Interviewer: The surface this nanobody covers is largely nonpolar, made up of a helix and nearby strands and loops on a SnoaL-like domain-containing protein from Actinomycetes.

The target sequence is: MSANDPGDLHRLFIDAVNAHDLDAVMALFEPDPVGVDLDGNTLHGGAAMREFLGGFLSVTRRLEGQTRKVILAGDLALISSNWRAVIATPAGSSVTSEGTTAEVARRQADGTWRFLIDDPQFLHESVSEAKS

The starting nanobody is: QVQLVESGGGLVQPGRSLRLSCAASGYKLPLFVSAWYRQAPGKQRELVASIIFGGITLYADSVKGRFTISRDNGKNTVYLQMNSLKPEDTAVYYCNVNLTDYWGQGTQVTVSS

This is the structural model for those sequences.
């Protein structure tokens, strides 16, 4: 599915994750995105992003969330969303992990929107030297 | 070809410490869920500790306050710091990553006077 409004990207992302459809998740990103992993390291390119999101899907039972802010500037949008992930544990139970995103999305030639930059833990800890 | 390699085990006296490491070579995915298990002779493998992204750690009651699980962001490595070791902690220790069925050979920890 494609986003006709940048504010729909997070909902479509959640739907794709809950369907465990990695191809649908990756379709919401540009081919060469920049991401930030949950330890604060930068991910460059679609292959690195696909590996990251594939791992996330493999342990995530369910994702919920809501968009908190969208700021448009021409063909760019700054997006922030809150999310909650129900994660499988080694004991067979579940725990919830949460975060707040910051993303940049860009309008494509066909008028749909895709993520260019994605930081899923934007409000976590260190700002400039996020290393664990 | 994914290989899990546990290390850091050994023979120690009660009350001492060991630090176990698990390297997940050939495994490309980030470690969203990692765990340490142990298996003593004649017993089933039991979960000892797990670390889940977002700062969540879980421990078996028998090791709470003595063991600490951690991971290194980018080395695909999981650690278990084992303090105040007891004879009951004697076992082969195994790691697991992302709930997969990949297993290494483990590392032996023996706590004996």
């Amino acid at each position: 599915m494609s986003a006709n409004d940048p504010g729909d990207l997070h909902r479509l992302f959640i739907d794709a994750v809950n369907a465990h459809d990695l191809d649908a998740v990756m379709a919401l990103f540009e081919p060469d995105p920049v991401g930030v992993d949950l330890d604060g390291n930068t991910l460059h390119g679609g292959a690195a992003m696909r590996e990251f999101l594939g791992g996330f899907l493999s342990v995530t039972r369910r994702l919920e969330g809501q968009t908190r802010k969208v700021i448009l500037a021409g063909d760019l949008a700054l997006i922030s969303s809150n999310w909650r992930a129900v994660i499988a544990t080694p004991a067979g139970s579940s725990v919830t992990s949460e975060g707040t995103t910051a993303e940049v999305a860009r309008r494509q030639a066909d008028g749909t929107w895709r993520f260019l930059i994605d930081d899923p833990q934007f409000l976590h800890e260190s700002v400039s030297e996020a290393k664990s | 070809q994914v290989q899990l390699v546990e290390s850091g085990g050994g023979l120690v006296q009660p009350g001492r410490s060991l630090r176990l490491s698990c390297a997940a070579s050939g495994y490309k995915l980030p470690l969203f869920v990692s765990a340490w298990y142990r298996q003593a002779p004649g017993k089933q493998r039991e979960l000892v500790a797990s670390i889940i992204f977002g700062g969540i750690t879980l421990y078996a009651d028998s090791v709470k306050g003595r063991f600490t699980i951690s991971r290194d962001n980018g080395k695909n490595t999981v650690y278990l710091q084992m303090n105040s070791l007891k004879p009951e902690d004697t076992a082969v220790y195994y790691c697991n990553v992302n709930l997969t069925d990949y297993w290494g050979q483990g590392t032996q920890v023996t706590v004996s006077s």

How do they meet?

Designer: CDR1 lies along the target helix from Glu51 to Val59, CDR2 covers the strands bearing Ile87 and Val95, and several binder residues surround the target's Pro90. Numbering is sequential along each chain, and mutations always refer to the binder. All structures and binding effects here are computed, not measured.

Interviewer: Does K28T make a better or a worse binder?

Designer: Neither; predicted binding stays comparable. Lys28 in CDR1 rests against the target's Glu51, which threonine only grazes, so that contact seems dispensable. The starting design remains the current lead.

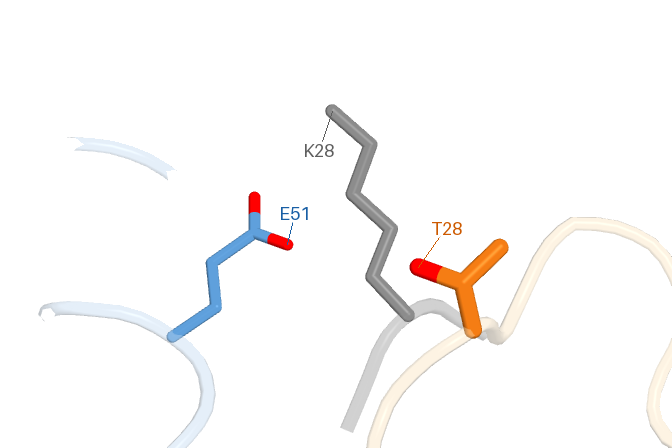
K28T beside target Glu51, with the old binder overlaid on the new pose, the old side chain gray, the new one orange and target residues blue. In every panel, a dashed line is a polar contact in that particular model; the description keeps to bonds found in a majority of the models.

Interviewer: Claim: combining L29S, I52L, F53L and T100G beats the current lead. Agree or disagree?

Designer: Disagree; it is predicted to bind worse. In the lead, Leu29 meets the target helix, Ile52 and Phe53 cover the strands, and Thr100 has no stable contact. The mutant cannot be placed reliably, so its contacts offer no explanation.

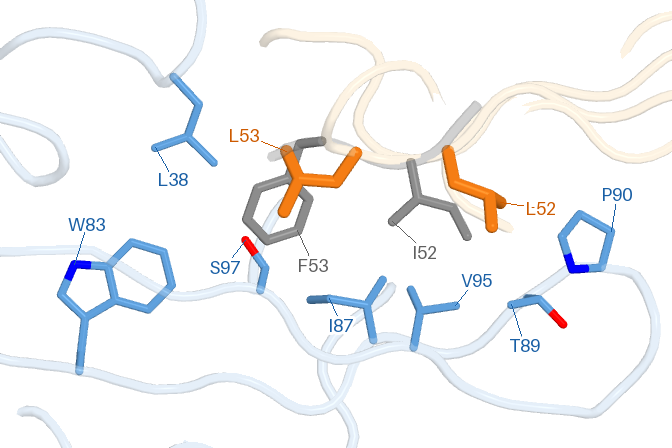
F53L and I52L, with target Leu38, Trp83, Ile87, Thr89 and Val95.

Interviewer: Does a design with K28T, P30G, V33I and L99K gain or lose affinity?

Designer: It loses predicted affinity. Thr28 hydrogen-bonds to target Glu51 and Ile33 reaches Ile87, but Gly30 gives up proline's contact with target Phe52. In CDR3, Leu99 lay against target Val59, Ala88 and Pro90, whereas lysine only brushes Ala88. The lost nonpolar packing may outweigh the gains.

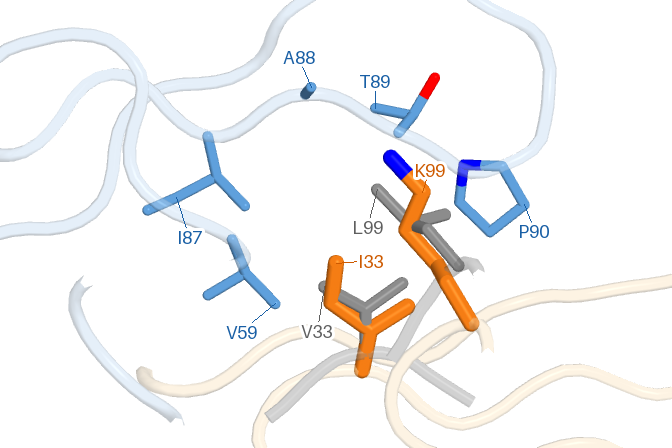
V33I and L99K, with target Val59, Ile87, Ala88 and Pro90.

Interviewer: Predict the effect of L31F on complex formation.

Designer: It is expected to be about unaffected. Leu31 in CDR1 has no lasting contact, and the larger ring only skims the target's Leu38, probably burying little extra surface.

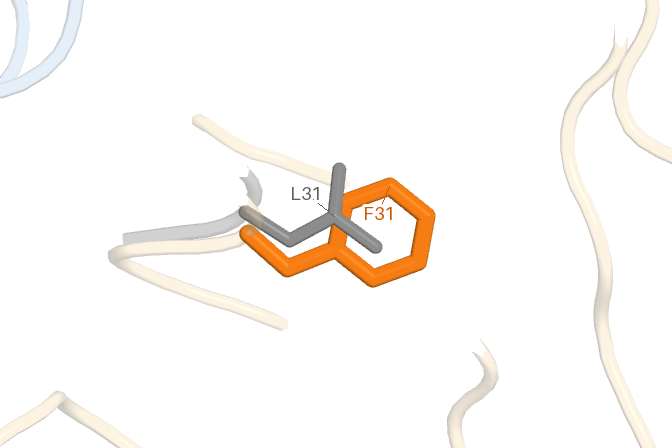
L31F, with no target residue close enough to be drawn.

Interviewer: Does the I56N design hold onto the target as well as before?

Designer: No, it is predicted to hold less well. Ile56 in CDR2 lies on target Val95 and Ser97. Asparagine instead hydrogen-bonds to the backbone of target Thr96, while the binder's Ile52 and Leu58 lose target Thr89. Its Tyr37 gains target Pro90, but the new contacts apparently fail to replace the strand packing.

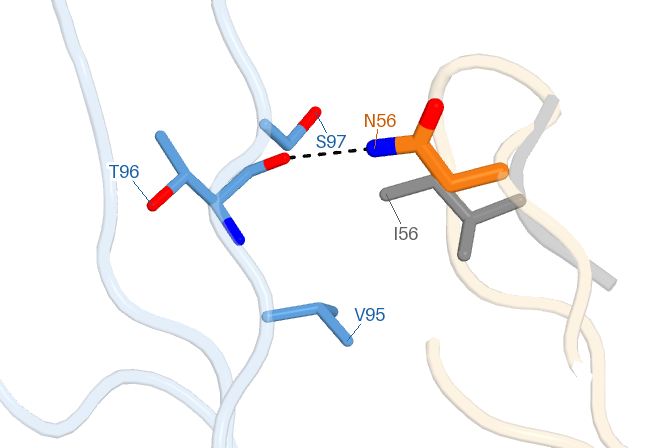
I56N, with target Val95, Thr96 and Ser97.

Interviewer: Sort F53L into stronger binder, weaker binder or no change.

Designer: Much weaker, by prediction. Phe53 in CDR2 nestles among target Leu38, Phe56, Trp83 and Ile87, and its backbone hydrogen-bonds to Ser97. The smaller leucine may fill that hydrophobic patch poorly in this design, though there is no dependable pose to confirm it.

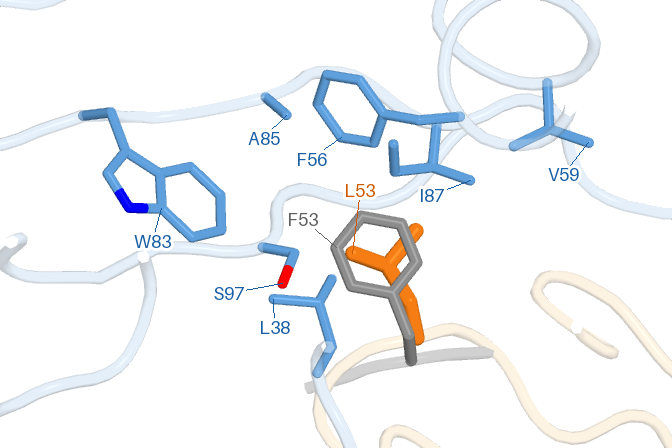
F53L, with target Leu38, Phe56, Trp83, Ile87 and Ser97.

Interviewer: Is the binder better or worse with V33F?

Designer: It is computed to be far worse. Val33 in CDR1 fits against the target's Val59 and Pro90. A phenyl ring may be too bulky there, but the mutant's placement is uncertain.

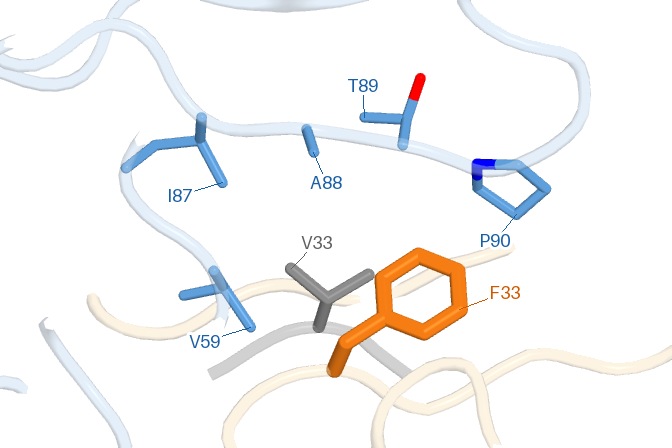
V33F, with target Val59, Ile87 and Pro90.

Interviewer: Claim: K28T, P30S, L31F and F53L together improve on the current lead. Agree or disagree?

Designer: Agree; this design is predicted to bind better and becomes the current lead. Ser30 keeps proline's contact with target Phe52, while Thr28 and Phe31 graze target Glu51 and Leu38. Leu53 trades phenylalanine's close fit for light touches on target Ile87, Val95 and Ser97, and the binder's Ile52 and Leu58 lose some packing. These contacts don't explain the gain. F53L alone is very harmful, so its effect seems to depend on the accompanying mutations.

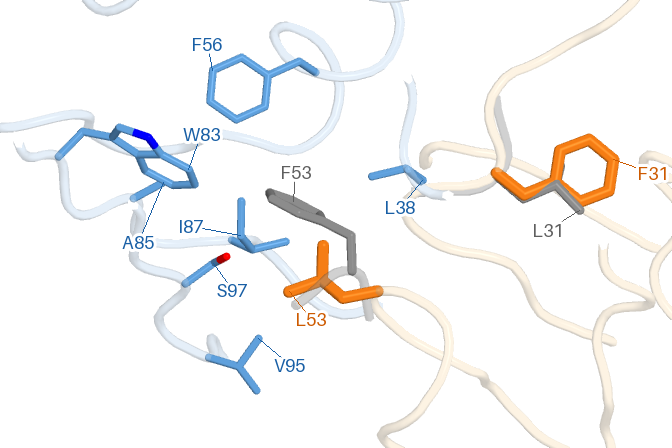
F53L and L31F, with target Leu38, Phe56, Ile87, Val95 and Ser97.

Interviewer: Tell me whether adding Y27T, F32L, S50I and L53Y gains or loses affinity.

Designer: It loses modelled affinity. Tyr53 settles against target Leu38 and Ile87 and hydrogen-bonds to Ser97, and Ile50 meets target Pro90 as serine did. However, position 27 loses target Glu51, position 32 loses Leu38, and the binder's Ala35 leaves Pro90. Removing the CDR1 rings may cost more than Tyr53 returns.

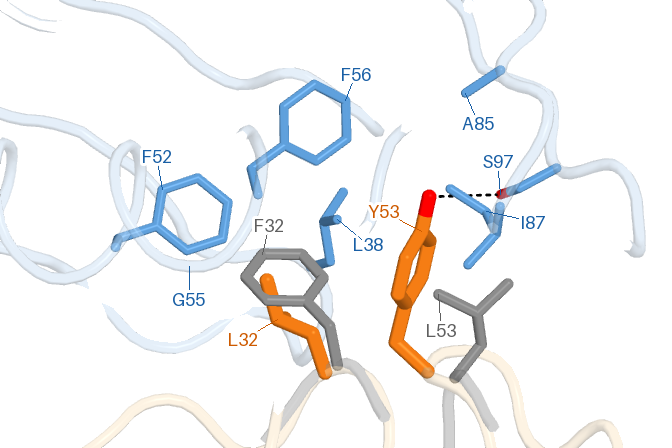
F32L and L53Y, with target Leu38, Phe52, Phe56, Ile87 and Ser97.

Interviewer: What do T28I, F32P, V33I and N98T do to complex formation?

Designer: It is predicted to be strongly disfavoured. Phe32 spans target Leu38, Phe52, Gly55, Phe56 and Val59, while proline keeps only Gly55 and Val59. Binder positions 28 and 98 disengage, Leu99 loses target Val59 and Ala88, and Ile33 keeps valine's partners. CDR2 gains some contacts, but plausibly too little to replace the ring on the helix. No mutation is isolated here.

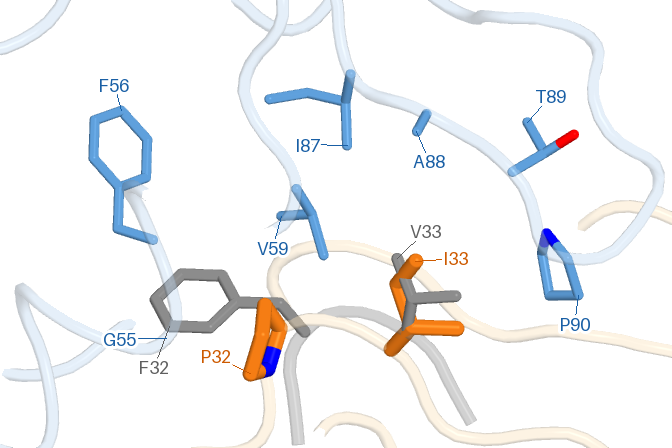
F32P and V33I, with target Gly55, Phe56, Val59 and Pro90.

Interviewer: With L29S, V33I, N98D and T100S, does the binder hold on as well?

Designer: No, its predicted hold is weaker. Where Leu29 leaned on target Glu51, Ser29 now hydrogen-bonds to it, as does the binder's Thr28. Ser29 also reaches target Leu43 and Phe52, while Ser30 leaves Phe52. Binder positions 33 and 98 keep target Val59, and position 100 stays out of contact. The contacts don't account for the decline.

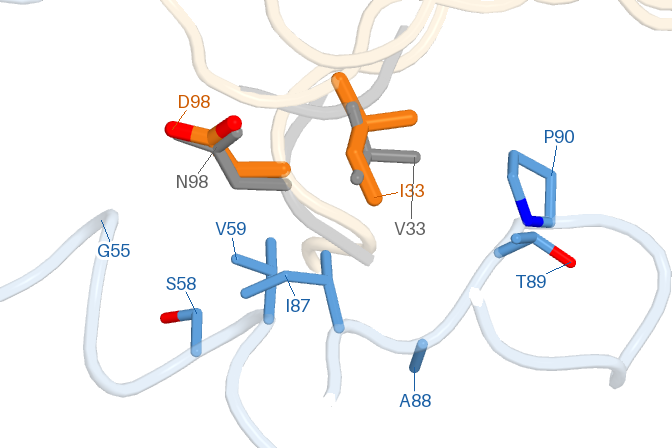
V33I and N98D, with target Gly55, Ser58, Val59 and Pro90.

Interviewer: Where does L58E belong: stronger, weaker or no change?

Designer: Stronger in the prediction, so it joins the current lead. Leu58 in CDR2 had no stable contact in the previous lead, and glutamate lightly touches target Thr89, Ala91 and Ser93. A charged side chain may suit this interface edge better than an idle hydrophobic one, though such faint contacts are thin evidence.

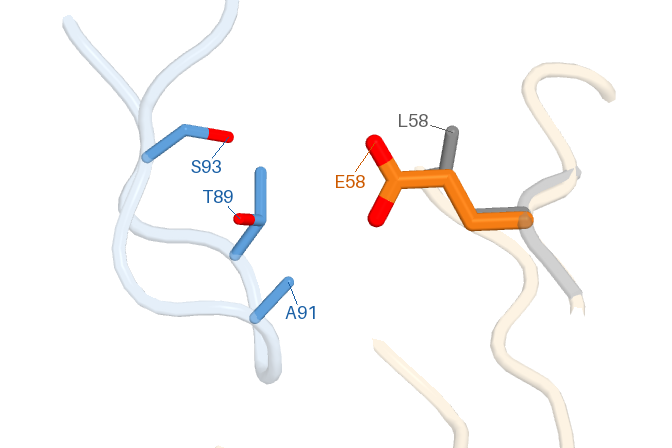
L58E, with target Thr89, Ala91 and Ser93.

Interviewer: Assess Y27A, F32Y, I52W and E58N together: better or worse?

Designer: A far worse binder, as modelled. In the lead, Tyr27 and Phe32 lie on the target helix, while Ile52 and Glu58 sit by target Thr89. A hydroxyl in a nonpolar site or a bulky tryptophan could disturb the fit, but no trustworthy pose emerges to show the cause.

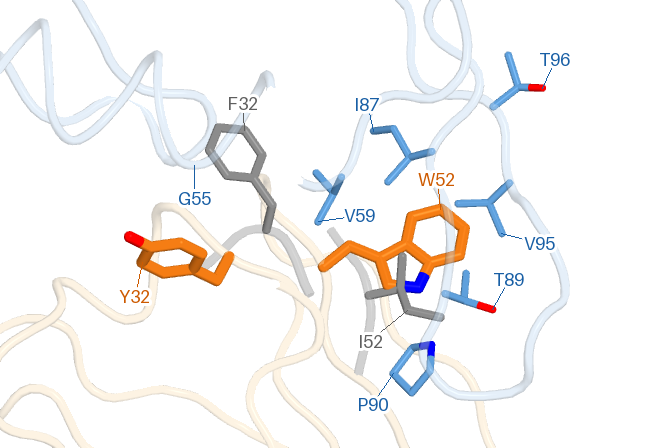
I52W and F32Y, with target Gly55, Val59, Ile87, Thr89 and Val95.

Interviewer: Claim: T28K, F31L, S34M and G54L give a better binder. Agree or disagree?

Designer: Disagree; computed binding is worse. Position 28 still grazes target Glu51, positions 31 and 34 make no lasting contact either way, and Leu54 newly meets target Leu38. That leaves the loss unexplained, although replacing glycine could strain the CDR2 turn.

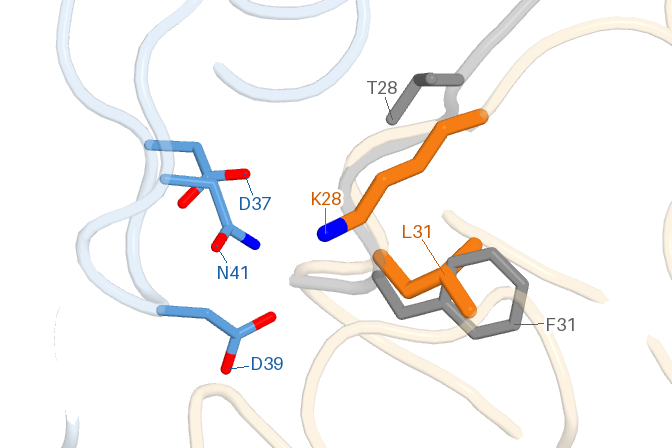
T28K and F31L, with target Asp37, Asp39 and Asn41.

Interviewer: Does N98D alone gain or lose affinity?

Designer: It loses a great deal of predicted affinity. Asn98 in CDR3 sits against target Gly55 and Val59, with a backbone hydrogen bond to Ser58. Aspartate keeps the packing but loses the bond. Partly burying a negative charge against the helix may also be costly.

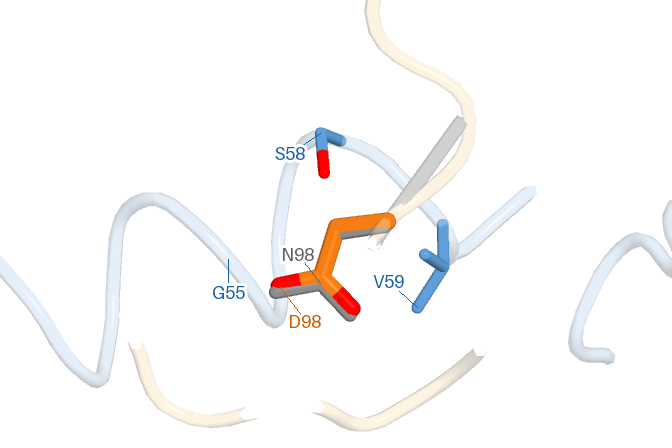
N98D, with target Gly55, Ser58 and Val59.

Interviewer: Predict how I56K affects complex formation.

Designer: It is expected to be disfavoured. Ile56 rests on target Val95, which lysine hardly reaches, although the binder's Ile52 and Leu53 pick up target Val95 and Leu38 respectively. Together with I56N, this suggests that the strand prefers a nonpolar partner here.

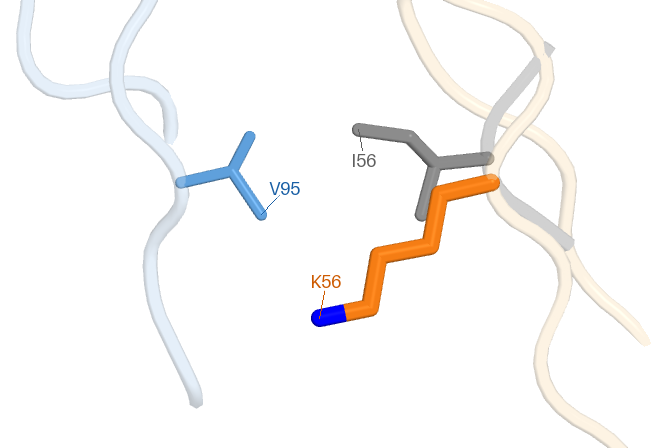
I56K, with target Val95.

Interviewer: Which design comes out best overall?

Designer: The one carrying K28T, P30S, L31F, F53L and L58E. It is predicted to bind far better than the start, with a confidently modelled interface.

Its sequence is: QVQLVESGGGLVQPGRSLRLSCAASGYTLSFFVSAWYRQAPGKQRELVASIILGGITEYADSVKGRFTISRDNGKNTVYLQMNSLKPEDTAVYYCNVNLTDYWGQGTQVTVSS

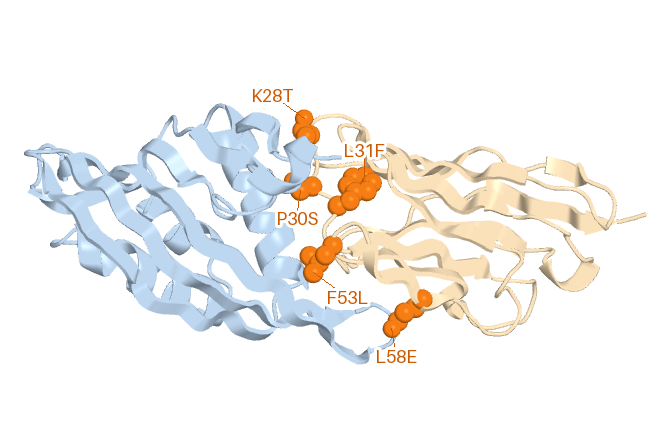
The whole final complex, with the target pale blue, the binder pale orange and side chains that differ from the start as orange spheres.

Interviewer: What does this target want from a binder?

Designer: The predictions favour nonpolar cover, with binder Phe32 across the target helix and Leu38, compact Val33 and aliphatic Leu99 against target Val59 and Pro90, and Ile56 on target Val95. The binder's Ala35, Leu47 and Ser50 also enclose Pro90. Polar support comes from neutral Asn98 at target Ser58, a salt bridge from framework Arg71 to target Asp39, and glutamate at binder position 58.

They disfavour a bulky ring at binder position 33, asparagine or lysine at 56, and aspartate at 98. Every design replacing Phe32 also fares worse, though always with other mutations present. Position 53 depends on context, with leucine favoured only in the company of Thr28, Ser30 and Phe31.